Reshaping a minibinder against a coffee phosphatase regulatory subunit

The surface that this binder covers is mostly helical, with a hydrophobic patch of phenylalanine, leucine and isoleucine alongside a more polar region of arginine, lysine, glutamate and tyrosine. It belongs to serine/threonine-protein phosphatase 4 regulatory subunit 2-like isoform X2, from Coffea arabica. The binder is a helical miniprotein of 90 residues.

Target sequence: MAEATAEASETSQNSNLAVDQNHDTSVSHLPNHGIKPQHEFSEEQVRHILEVIAATGKFWHEWDKLKGMLSFYLKQVLSQYPEAKLSSEQQISSMGETFLELVKRLDDALQSFVEGPPFTLQRVCEILLAARTIYPNLSKLALALEKISVLEHLTRD

Starting binder sequence: MSILEEILEIIESIDDPEEVLKKAKDLIIEFVKKSNESEKEIKRKLLMLLVLLFDYVENKDNEEVQEKIKKRIKELYRELKELIRKKESQ

At the start, the binder's third helix supplies most of the interface. Its Leu47, Leu50 and Val51 together cover the patch formed by target Phe119, Ile148 and Leu151, while its Asp55 and Glu58 pair with target Arg123 and Lys147. The binder's second helix reaches target Leu154 and Thr155, and its fourth meets target Glu126 and Ile134.

Nothing here is measured: the structures are computed, and each change in binding reflects how a structure prediction model rates that variant's interface. Every design is made from the template, meaning the best design so far, and is compared with it. Substitutions always refer to the binder.

1. The first design carries D55G, in the third helix, and the predicted effect is strongly negative. In the template, Asp55 forms a salt bridge with target Arg123 and a hydrogen bond to target Tyr135. With glycine, the model cannot place the binder reliably, so there are no new contacts to inspect. Glycine has no side chain to make either interaction and also tends to destabilize helices, and both drawbacks may contribute. The starting design remains the template.

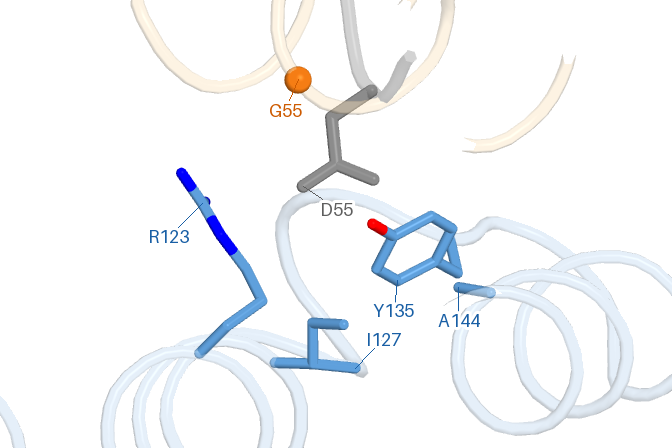
D55G among target Arg123, Ile127, Tyr135 and Ala144, with the old side chain in gray, the new residue in orange and the target's residues in blue. Dashes in these pictures mark polar contacts in a single prediction; a bond that most other predictions lack is treated as absent in the text.

2. K40Q, near the beginning of the third helix, has a negative predicted effect. Binder Lys40 rests against Phe119, which lies in a target loop, whereas glutamine only grazes it. Lysine has a long hydrocarbon stem beneath its charge, and that stem probably covers an aromatic ring better than the shorter glutamine can. Lys40 stays.

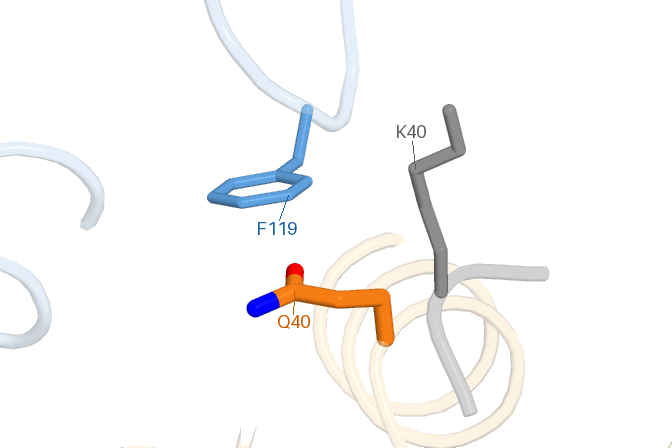
K40Q beside target Phe119.

3. For V65D, in the fourth helix, the predicted effect is strongly negative. Binder Val65 makes a hydrophobic contact with target Ile134, and the aspartate design yields no dependable model of the complex. A likely reason is that a carboxylate pressed against isoleucine gives up water without gaining a polar partner. The substitution is dropped.

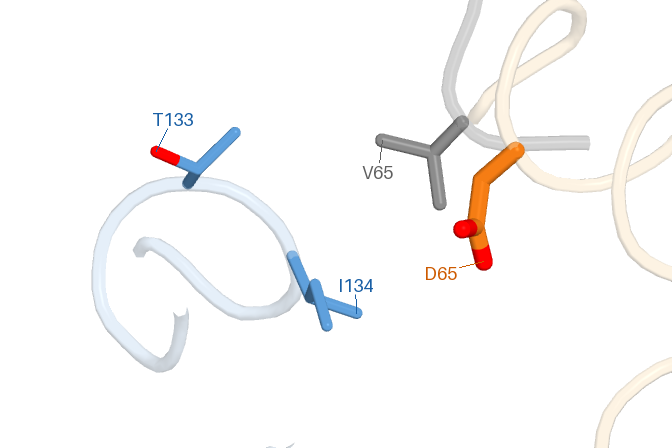
V65D with target Thr133 and Ile134.

4. N62L changes the loop between the binder's third and fourth helices, and its predicted effect is positive. Asparagine only brushes target Thr133, but leucine settles against target Pro136. Elsewhere, binder Leu47 gains contact with target Thr120 and Glu152, and binder Phe54 with target Lys147, while binder Ile29 leaves target Leu151. The nonpolar ring of proline is a natural partner for leucine, so the loop may now have a better anchor, although the wider adjustments could also matter. This design becomes the template.

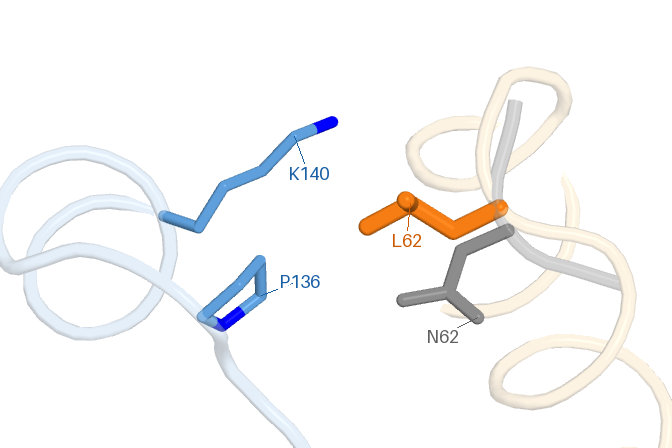
N62L near target Pro136 and Lys140, with the old binder superimposed on the new pose.

5. This design combines R44K and L47K, both in the third helix, with a strongly negative predicted effect. In the template, Arg44 lies against target Phe119 and hydrogen-bonds to target Gln122, while Leu47 touches target Thr120 and Glu152. The variant has no trustworthy bound arrangement. Putting a charge into the binder's hydrophobic face at position 47 seems the more disruptive change, but this pair alone cannot separate it from the loss of the arginine. Neither is kept.

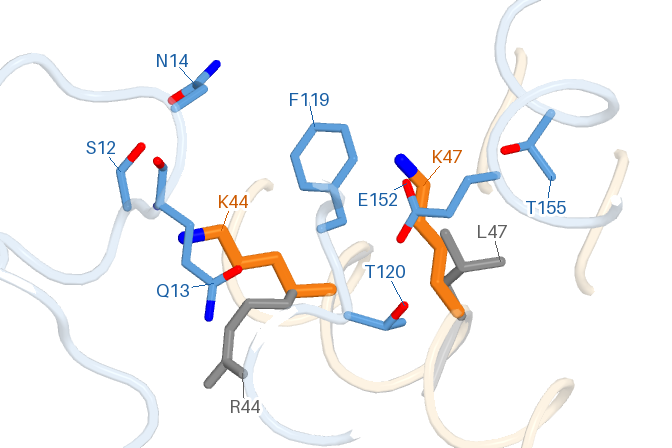
L47K and R44K laid onto the template's pose, with target residues including Phe119, Thr120, Glu152 and Thr155.

6. E58D shortens an acidic side chain late in the third helix, and the predicted effect is positive. Both glutamate and aspartate form a salt bridge with target Lys147, touch target Leu143 and make a backbone hydrogen bond with target Lys140. The contacts therefore do not explain the gain. One possibility is that the shorter side chain holds the same partners while giving up less freedom of movement. The template now carries N62L and E58D.

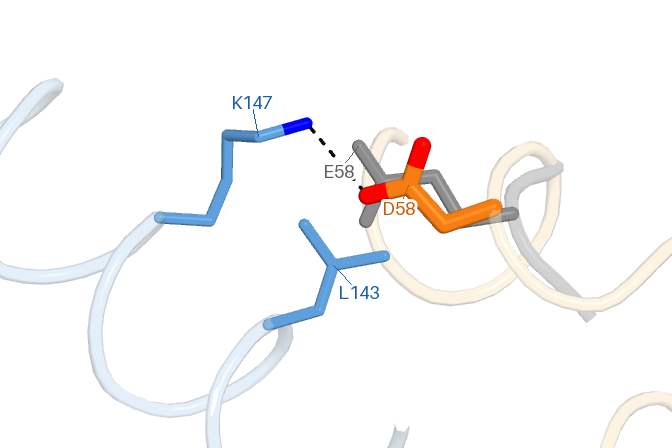
E58D next to target Leu143 and Lys147.

7. With L50I, in the middle of the third helix, the predicted effect is negative. Either residue contacts target Leu151, but the surroundings shift. Binder Ile29 and Leu47 pick up target Leu151, and binder Val51 picks up target Thr120. Meanwhile, binder Met48 parts from target Gln122, binder Asp55 lies less snugly against target Tyr135, and binder Asp58 loses its backbone hydrogen bond with target Lys140. Isoleucine branches closer to the backbone and may nudge the helix, so that the new contacts cost more useful ones. Leu50 is retained.

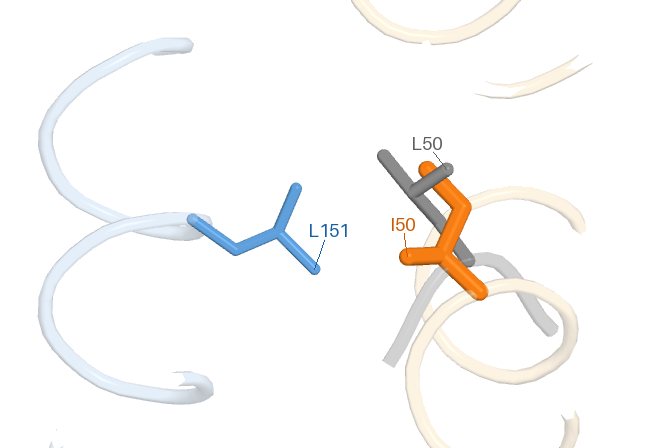
L50I against target Leu151.

8. Pairing D58E in the third helix with E88S near the end of the fourth gives a negative predicted effect. The restored glutamate keeps its contacts with target Lys140 and Leu143, but here lacks the salt bridge to target Lys147. Binder position 88 has no lasting contact with the target as either residue. The result agrees with the preference for aspartate seen in design 6, though an indirect effect of E88S cannot be excluded. Since glutamate does form the bridge in earlier designs, its absence is at most part of the explanation. The template is unchanged.

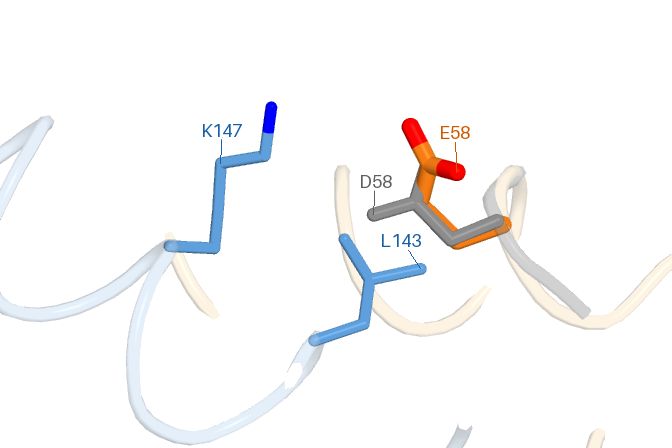
D58E with target Leu143 and Lys147.

9. D55E in the third helix and L62Q in the following loop together have a negative predicted effect. Binder Glu55 preserves the salt bridge to target Arg123 and the hydrogen bond to target Tyr135, but no longer nestles against that tyrosine. Binder Gln62 still meets target Pro136, but loses the contact that leucine makes with target Lys140. Also lost are the contacts of binder Phe54 with target Lys147 and binder Asp58 with target Leu143, along with the hydrogen bond from binder Lys68 to the backbone of target Thr133. The longer acid, the more polar loop residue or both may loosen this region. Neither is carried forward.

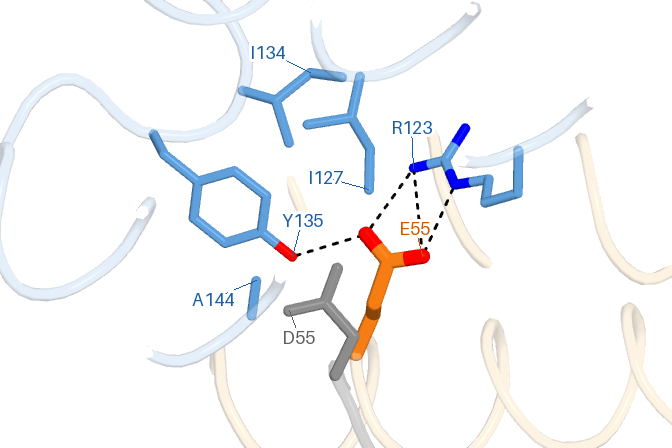
D55E among target Arg123, Ile127, Ile134, Tyr135 and Ala144.

10. For L8I in the first helix together with L52M in the third, the predicted effect is strongly negative. Binder Leu8 has no consistent contact with the target, while binder Leu52 leans on target Arg123. The model finds no convincing placement for the variant. Isoleucine might disturb the binder's own fold, or methionine might support the arginine less well, but the cause is unresolved. Even swaps between hydrophobic residues can be costly, and both leucines stay.

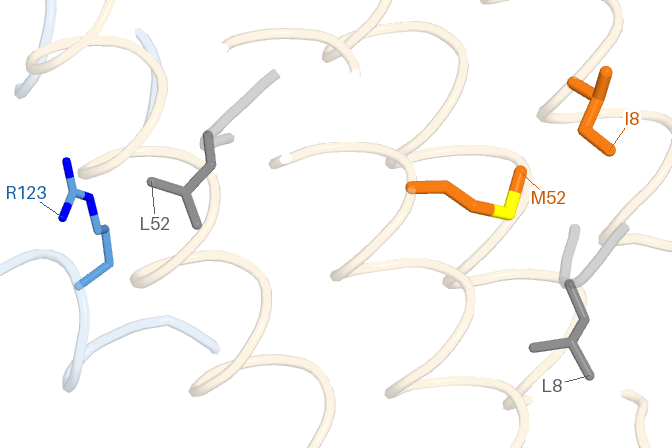
L8I and L52M superimposed on the template's pose, with target Arg123.

11. The next design carries L47M and F54Q, both in the third helix, and the predicted effect is positive. Like leucine, Met47 touches target Phe119 and Glu152, but it trades target Thr120 for Thr155. Gln54 keeps the phenylalanine's partners, target Lys147 and Leu151. New contacts also join binder Ile29 to target Leu154, binder Val32 to target Phe119 and binder Val51 to target Thr120. Flexible methionine may fit the patch more easily, and glutamine may suit the border between a target leucine and a charged lysine. Neither can be credited alone, and both enter the template.

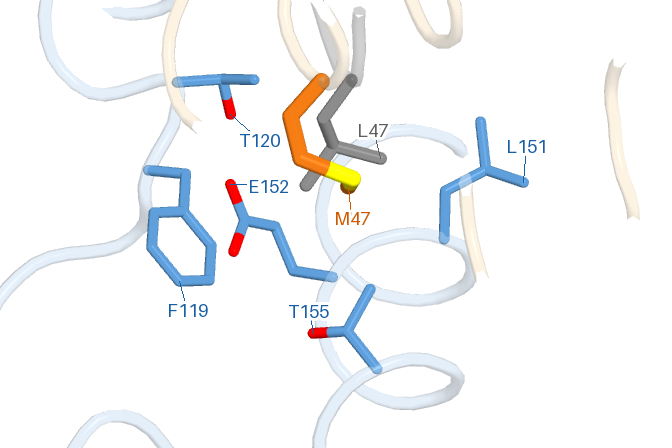
L47M surrounded by target Phe119, Thr120, Leu151, Glu152 and Thr155.

12. V51A, at the centre of the third helix's contact face, has an essentially neutral predicted effect. Valine reaches target Thr120, Arg123, Ile148 and Leu151, whereas alanine reaches only Ile148. Binder Met48 also loses target Thr120, and binder Gln54 loses target Leu151. However, binder Arg72 no longer sits close to the like charge of target Arg123. Relief of that repulsion, or alanine's preference for helices, may offset the lost packing. With no clear gain, the template keeps Val51.

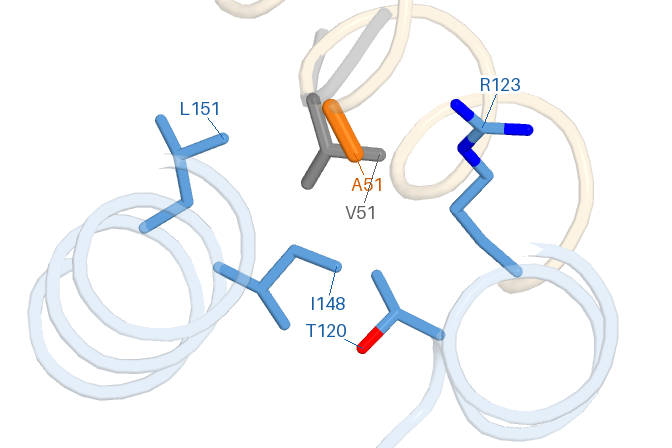
V51A with target Thr120, Arg123, Ile148 and Leu151.

13. K33E reverses a charge in the second helix, and the predicted effect is strongly negative. Binder Lys33 lies against Thr155 and Asp157 at the end of the target chain. With glutamate, the binder's position becomes too uncertain to describe. Although the lysine makes no salt bridge there, an acid in its place would plausibly be repelled by target Asp157. Lys33 remains.

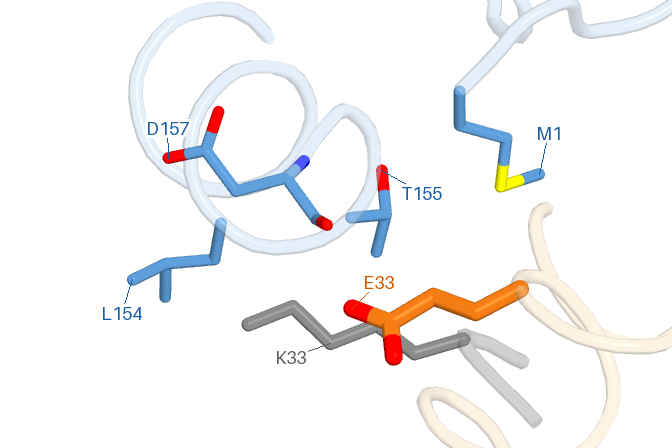
K33E with target residues including Leu154, Thr155 and Asp157.

14. R44K, in the third helix, now appears alone, and its predicted effect is about neutral. Lysine lies against target Phe119 as arginine does, suggesting that either long stem will serve. Binder Val51 loses touch with target Arg123 and Leu151 at no evident cost. This points toward L47K as the main problem in design 5, although the template has changed since then. Arg44 stays.

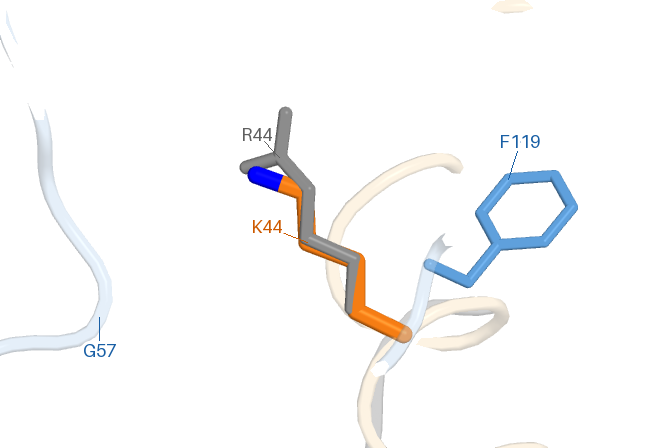
R44K with target Phe119 and Gly57.

15. Combining S35A, in the loop after the second helix, with R44K gives a roughly neutral predicted effect. Neither serine nor alanine at position 35 engages the target steadily. Binder Lys44 now only skims target Phe119, and binder Val51 again loses target Arg123 and Leu151. These particular contacts seem to have some slack, in keeping with designs 12 and 14. Neither substitution is adopted.

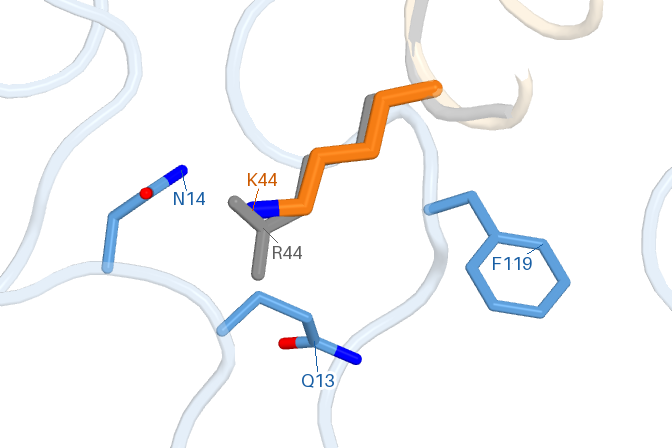
R44K with target Phe119, Gln13 and Asn14.

The best design overall is design 11, which carries L47M, F54Q, E58D and N62L. Relative to the start, their combined predicted effect is strongly positive, and the interface is modelled with confidence.

Final binder sequence: MSILEEILEIIESIDDPEEVLKKAKDLIIEFVKKSNESEKEIKRKLMMLLVLLQDYVDNKDLEEVQEKIKKRIKELYRELKELIRKKESQ

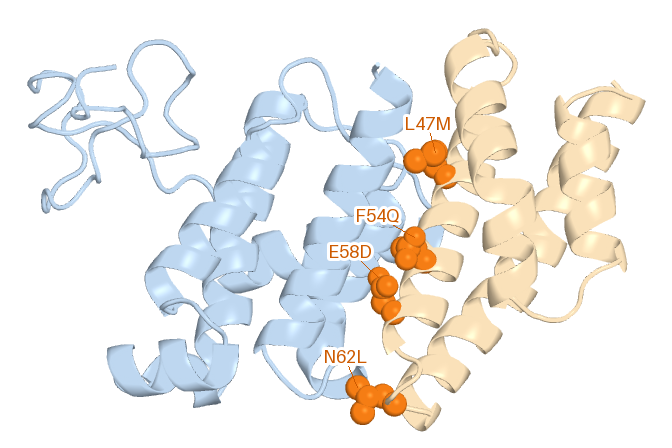
The whole final complex, with the target in pale blue, the binder in pale orange and the side chains that differ from the start as orange spheres.

Against this target, the predictions favor a helix that lays nonpolar side chains over target Phe119, Ile148 and Leu151. Binder position 50 does better with leucine than isoleucine, position 51 accepts valine or alanine, and Met47 and Gln54 are favored as a pair. Around target Phe119, long side chains suit the binder: lysine is preferred to glutamine at 40, and either arginine or lysine serves at 44.

In the polar region, the predictions favor short acids, with binder Asp55 facing target Arg123 and Tyr135, and binder Asp58 facing target Lys147. The preference for aspartate over glutamate is isolated only at 58. Nearby, they favor hydrophobic residues, with binder Leu62 on target Pro136 and binder Val65 on target Ile134, while binder Lys33 is best kept beside the target's acidic end. They disfavor glycine at 55, acids at 33 or 65, the combination of L8I and L52M, and probably lysine at 47.